The target is a RimI-like ribosomal protein S18 acetylase from Planococcus: MEDATGRMSREEAVQLLAYATSVEHAANEYDEYAASETMELYGFADRERVVGCIGAAFIQPSELKIRHIAVLPSARGKGYGKKMVEAIQEKLHPHSIIAETDREAVGFYRSIGFNVTSLGEKYPGVERFYCQLVK

The starting binder is a nanobody: QVQLQESGGGLVQAGGSLRLSCAASGSIVSTYRMGWYRQAPGKQRELVAVIMGSYTMYADSVKGRFTISRDNAKNTVYLQMDSLRPEDTAVYYCNAARRNSLGPGYWGQGTQVTVSS

This is the structural model for those sequences.
């Protein structure tokens, strides 16, 4: 799996972001990354096909927040989510990585070594989780 | 290929000041994420300061004492270090990384800063 950030098209990025947020919000999220000095969106390829993305924000010195992480449905089950987080660690050398997520995604963070804390229900029936990986 | 050259390290008494410089071999300082890291003996390398566009960030341990800046015309990044403490003793490394890229960044060879009590 290779860094494809420089060759990932807008259309590919928006498609991937829609899996992490929604079809309605994906283009706006892409535009926020493109305009930001503190957020970056990275693309990843398998055999020249862009299959995943990870969007990160610099929150504090040496602290990164994963804002979006997505893998194409056809490329899931190959450990690409973990590899993308590892690539962030190798590139940016953070002291910690954080994420806020829901019940459907929290298992992923737990499986790759994040400590997970419930934030309770922000809305009725919608539990949020704070996830943190400290090096 | 980018090459980075640090200078300005040395021995200084606690409470003193030093200014580190990082000269880059290309016109990249205005567009890359430029950073200073440090590594003390037996410790992991840690981020000290970063500058990206108009945005700067500092480690809590140096906030208010250290200032990162750049001169785009000279393609050089600086770290002004004031109110130095013995715990600031480390090798200081300049780092340059393309924005929106996961390729390995470029590192200088490092410059030693030693703060005596």
């Amino acid at each position: 799996m290779e860094d494809a950030t420089g060759r990932m098209s807008r259309e590919e990025a928006v498609q991937l972001l829609a899996y992490a947020t929604s079809v309605e919000h994906a283009a706006n999220e892409y535009d926020e990354y493109a305009a930001s000095e503190t957020m970056e969106l990275y693309g990843f390829a398998d055999r020249e096909r862009v299959v995943g993305c990870i969007g990160a924000a610099f929150i504090q010195p040496s602290e990164l927040k994963i804002r979006h992480i997505a893998v194409l449905p056809s490329a899931r089950g190959k450990g690409y989510g973990k590899k993308m987080v590892e690539a962030i660690q190798e590139k940016l050398h953070p002291h910690s990585i954080i994420a806020e997520t829901d019940r459907e995604a929290v298992g992923f963070y737990r499986s790759i070594g994040f400590n997970v804390t419930s934030l309770g229900e922000k809305y009725p029936g919608v539990e949020r989780f704070y996830c943190q990986l400290v090096k | 290929q980018v090459q980075l050259q640090e200078s300005g390290g040395g021995l200084v008494q606690a409470g003193g000041s030093l200014r580190l410089s990082c000269a880059a071999s290309g016109s990249i300082v205005s567009t890359y994420r430029m950073g200073w890291y440090r590594q003390a003996p037996g410790k992991q390398r840690e981020l000290v300061a970063v500058i990206m566009g108009s945005y700067t960030m500092y480690a809590d341990s140096v906030k208010g004492r250290f200032t990162i800046s750049r001169d785009n015309a000279k393609n050089t990044v600086y770290l002004q270090m004031d109110s130095l403490r013995p715990e600031d003793t480390a090798v200081y490394y300049c780092n340059a990384a393309r924005r929106n890229s996961l390729g390995p960044g470029y590192w200088g060879q490092g410059t030693q800063v030693t703060v005596s009590s």

We number each chain sequentially, without an antibody scheme. Every structure and every effect on binding here is a computer prediction, and nothing is measured.

Let's look at the site. The binder's CDR2 loop lies against target E37 and T38 and the stretch from F58 to P61. Its CDR3 loop meets target E40 and sets binder L102 among target D3, Y42, F44, A87 and K91.

## Trial 1: position 102

We begin with L to Q at position 102, which is predicted to lower affinity sharply. Leucine rests against the rings of target Y42 and F44, while the glutamine variant has no reliable docked position. A polar amide probably suits those greasy surfaces poorly.

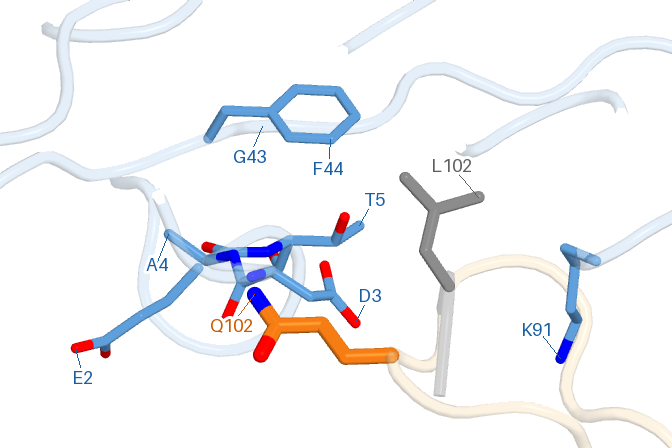
L to Q at position 102, overlaid on the earlier pose, with the old side chain gray, the new one orange, and target residues including D3, F44 and K91 blue. These views use one predicted model apiece and draw its polar contacts as dashes; the description keeps to bonds found in a majority of the models.

## Trial 2: positions 31 and 97

With T to N at position 31 and A to V at position 97, binding is likely tighter, and we carry both forward. Neither new residue holds a steady contact. Elsewhere, hydrogen bonds to target S36 and K91 disappear, and binder L102 reaches target L92. The benefit may be indirect, and we cannot assign it to either edit.

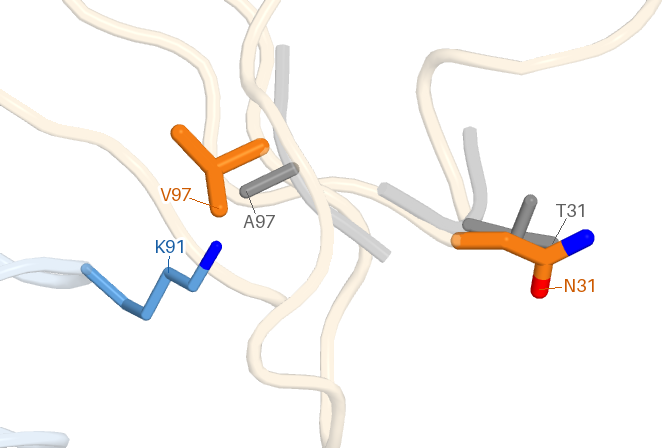
A to V at position 97 and T to N at position 31, with target K91.

## Trial 3: positions 33 and 57

We drop R to V at position 33 with M to V at position 57, since predicted binding is far worse. The arginine pairs with target E40 and leans on F58; the methionine covers target F58, Q60 and P61. Valines probably lack that reach, though the variant gives no trustworthy pose to check.

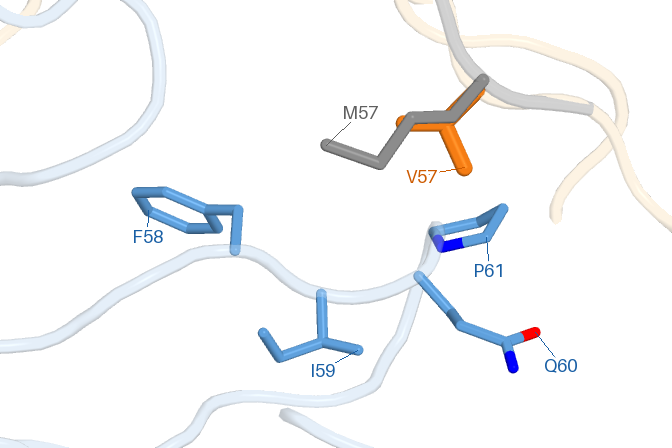
M to V at position 57, overlaid on the earlier pose, with target F58 through P61.

## Trial 4: position 55

After Y to V at position 55, the modelled grip is tighter, so valine stays. Both side chains touch target T38, and binder R99 regains its hydrogen bond to the backbone of target S36. A compact side chain may fit more comfortably against this loop.

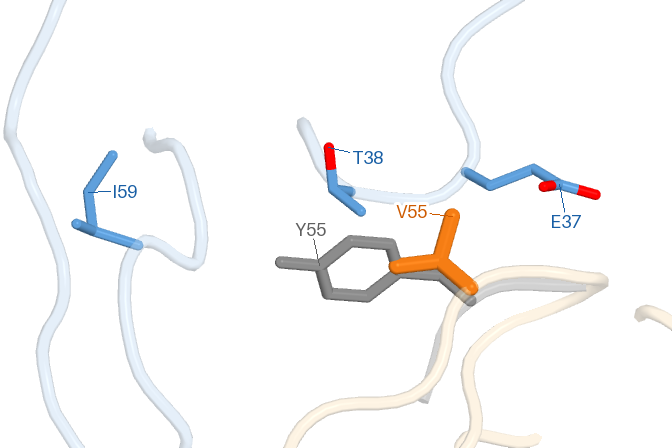
Y to V at position 55, with target E37, T38 and I59.

## Trial 5: position 102

L to F at position 102 is computed to lower affinity. Phenylalanine keeps most of leucine's neighbours and adds a backbone hydrogen bond to target K91, but loses target L92. Both residues are hydrophobic, so shape seems to matter too.

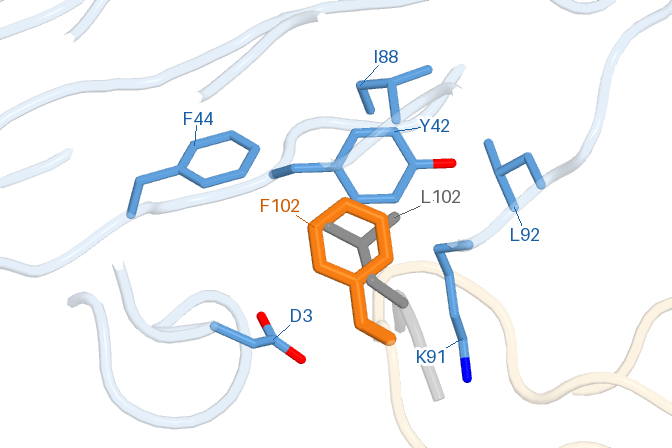
L to F at position 102, with target Y42, F44, K91 and L92.

## Trial 6: position 54

S to N at position 54 likely binds on par with the best design so far, and serine stays. Asparagine keeps the backbone hydrogen bond to target E37 but loses the side-chain one, which suggests that the latter is dispensable.

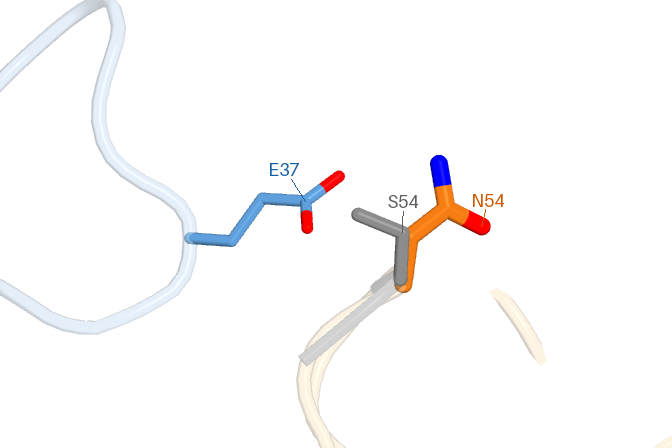
S to N at position 54, with target E37.

## Trial 7: positions 54 and 102

S to H at position 54 with L to Y at position 102 is set aside, as predicted binding is much weaker. No dependable pose shows what becomes of serine's bonds to target E37 or leucine's packing. Tyrosine may fit poorly, given the phenylalanine result, but histidine could contribute.

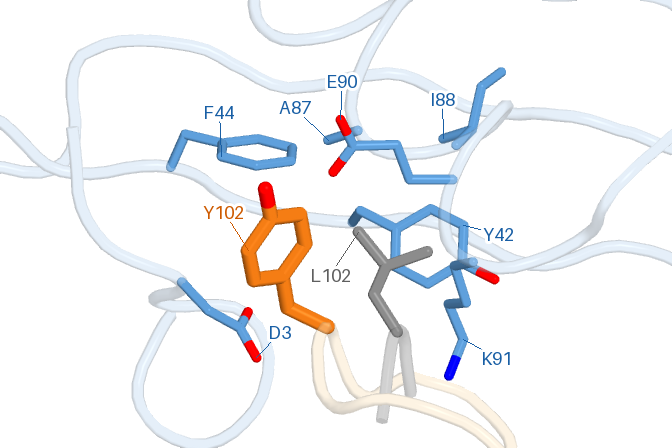
L to Y at position 102, with target Y42, F44, I88 and K91.

## Trial 8: position 101

With S to N at position 101, the expected grip is neither tighter nor looser, so we retain serine. Both residues only brush target D3, E40 and Y42, which presumably leaves little for this swap to change.

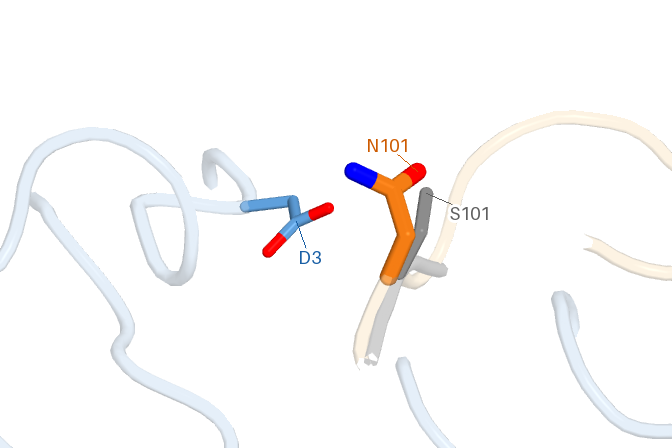
S to N at position 101, with target D3.

## Trial 9: position 100

N to D at position 100 is predicted to reduce affinity. Asparagine lies against target E40 and makes a backbone hydrogen bond to it. Aspartate instead forms a salt bridge with target R7, the binder shifts, and its L102 loses target D3 and K91. Repulsion from E40 plausibly drives the move, so a new salt bridge need not mean a net gain.

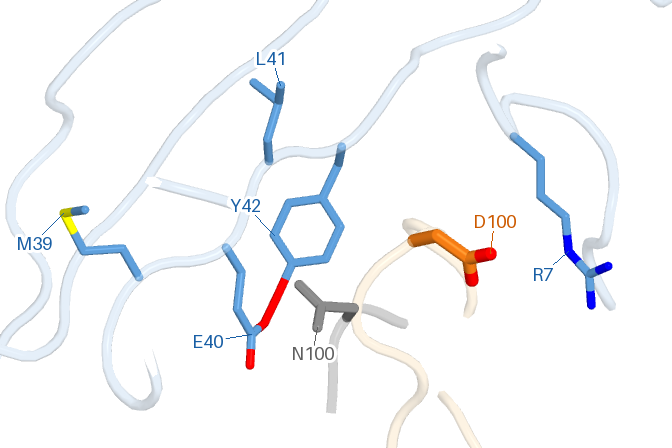
N to D at position 100, with target R7, E40 and Y42.

## Trial 10: positions 58 and 102

With Y to F at position 58 and L to K at position 102, binding is likely far looser. The tyrosine only grazes target P61, whereas the leucine has largely hydrophobic surroundings. Putting a charge there is the likelier problem, but the edits come together and the variant cannot be placed with confidence.

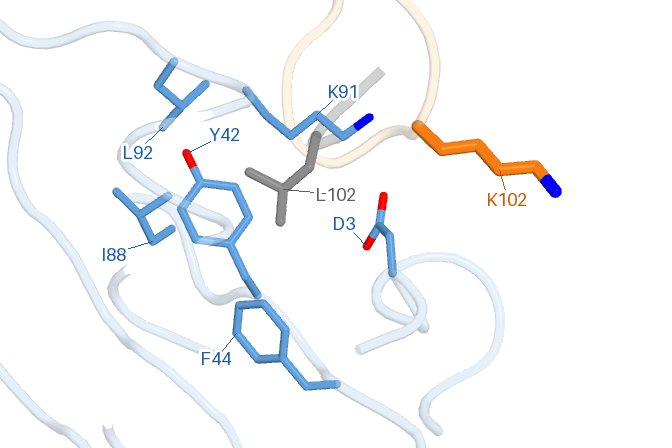
L to K at position 102, overlaid on the earlier pose, with target Y42, F44, I88 and L92.

## Trial 11: positions 28, 98 and 103

Now take I to S at position 28, R to L at position 98 and G to L at position 103. We keep all three, because predicted binding improves. Before and after, positions 28 and 98 make no lasting contact, and 103 just skims target D3. Binder R99 loses its bond to target S36. The contacts do not explain this gain.

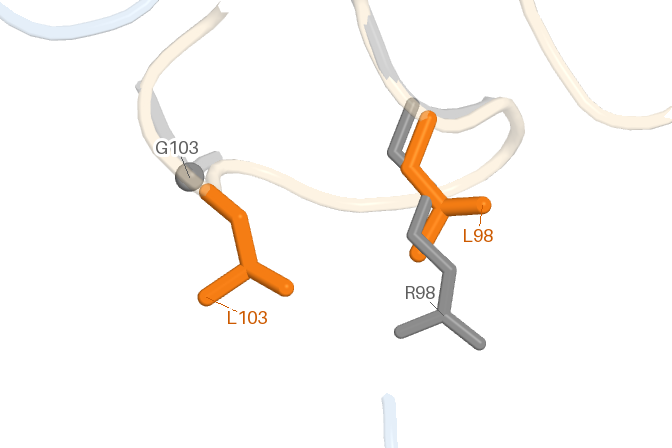
G to L at position 103 and R to L at position 98, with no target residue near enough to draw.

## Trial 12: positions 52, 54 and 101

After M to L at position 52, S to E at position 54 and S to D at position 101, the computed grip is far looser. Position 52 leaves target F58, and 54 loses its bonds to target E37, perhaps through charge repulsion. The aspartate forms a salt bridge with target K91 but sits near the like charge of target D3. Any of the three could share the blame.

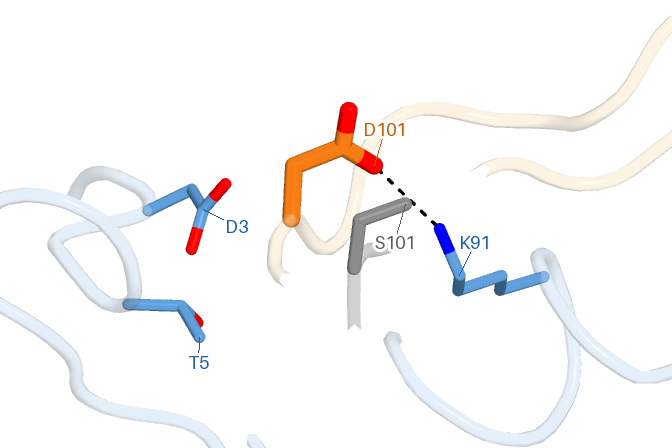
S to D at position 101, with target D3, T5 and K91.

## Trial 13: positions 57 and 100

M to I at position 57 with N to S at position 100 is predicted to cut affinity greatly. Methionine spans target F58 through P61, and asparagine rests on target E40. The shorter replacements may cover these surfaces poorly, though no reliable pose emerges to confirm it.

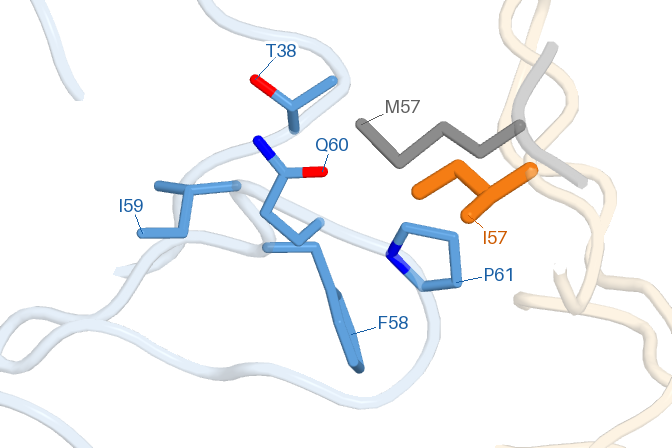
M to I at position 57, with target T38 and F58 through P61.

## Trial 14: position 55

V to F at position 55 likely binds far more loosely than the best design so far. The ring keeps target T38 and adds Q60 and P61, while binder M57 loses target I59. It may be crowding the methionine, which fits valine's earlier advantage over tyrosine.

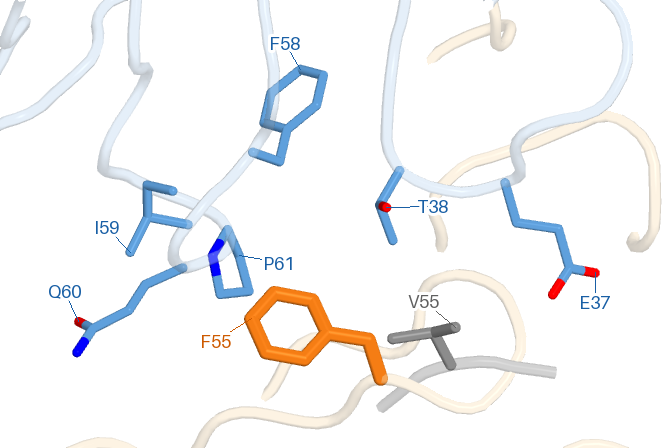
V to F at position 55, with target T38, I59, Q60 and P61.

## Trial 15: positions 53 and 54

G to Y at position 53 with S to H at position 54 is dropped for weaker predicted binding. Histidine preserves serine's hydrogen bonding to target E37, and both new rings press against that residue. Binder M57 trades target I59 for T38. Added bulk may distort the loop, but the contacts give no clear answer.

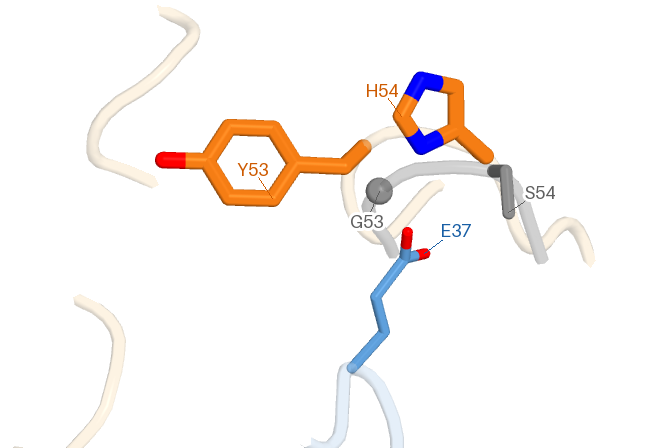
S to H at position 54 and G to Y at position 53, with target E37.

## Trial 16: positions 101 and 103

With S to T at position 101 and L to A at position 103, the modelled grip is much looser. Both positions go from glancing to firmer contact, threonine with target K91 and alanine with target D3. Yet binder L102 loses its hold on D3, and binder M57 loses target I59. Those losses may outweigh the gains.

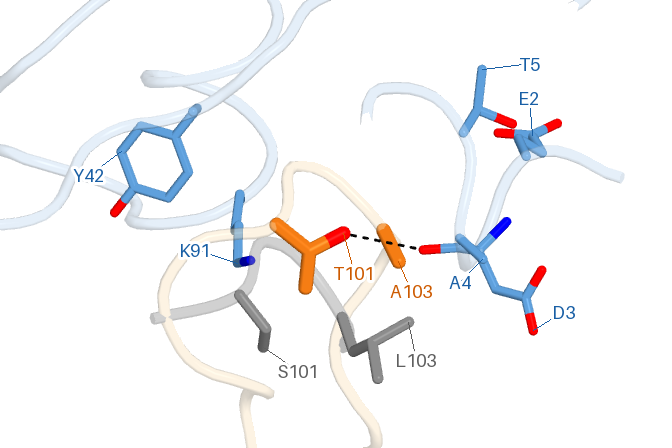
S to T at position 101 and L to A at position 103, with target D3, Y42 and K91.

## Trial 17: position 54

S to L at position 54 is computed to lower affinity steeply. Leucine loses serine's backbone and side-chain hydrogen bonds to target E37, although binder V55 and R99 pick up contacts there. Since asparagine keeps the backbone bond and is tolerated, losing that bond may be the cost.

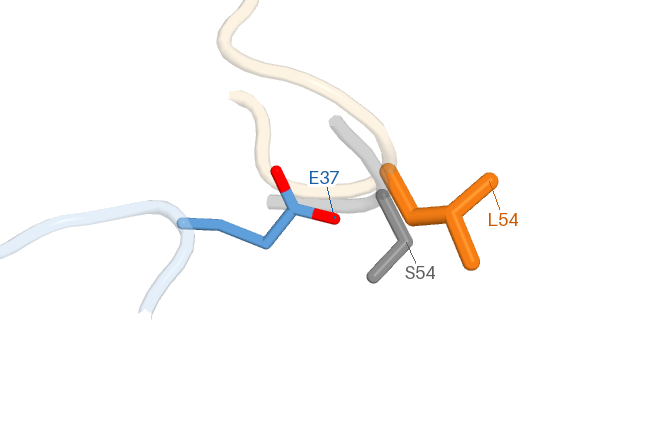
S to L at position 54, with target E37.

## What this target wants

The best design overall carries the edits of trials 2, 4 and 11: N31, V97, V55, S28, L98 and L103. It is predicted to bind far better than the start, with moderate confidence in its interface.

Here is its sequence: QVQLQESGGGLVQAGGSLRLSCAASGSSVSNYRMGWYRQAPGKQRELVAVIMGSVTMYADSVKGRFTISRDNAKNTVYLQMDSLRPEDTAVYYCNAVLRNSLLPGYWGQGTQVTVSS

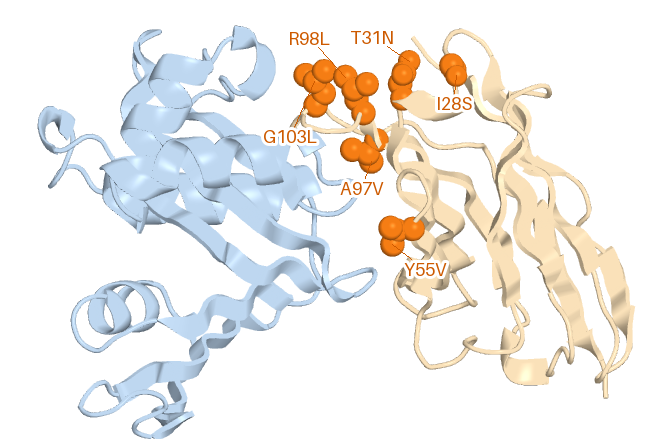
The whole final complex, with the target pale blue, the binder pale orange and the side chains changed from the start as orange spheres.

So what do the predictions favor? In CDR3, they favor leucine at 102, nestled among target Y42, F44, I88, K91 and L92, with a backbone hydrogen bond to D3. Asparagine at 100 suits target E40, which also pairs with binder R33.

In CDR2, they favor a small polar residue at 54 beside target E37 and compact valine at 55 against T38. Binder M52 covers target F58, and M57 runs along F58 through P61, where framework L47 joins it. Long side chains appear useful at 33, 52 and 57, though these change only alongside other edits.

The predictions argue against polar or aromatic replacements at 102, rings at 55, a bulky hydrophobe at 54, and acidic residues facing the target's own acids. They favor preserving the fit of binder L102 and M57 over adding contacts around them.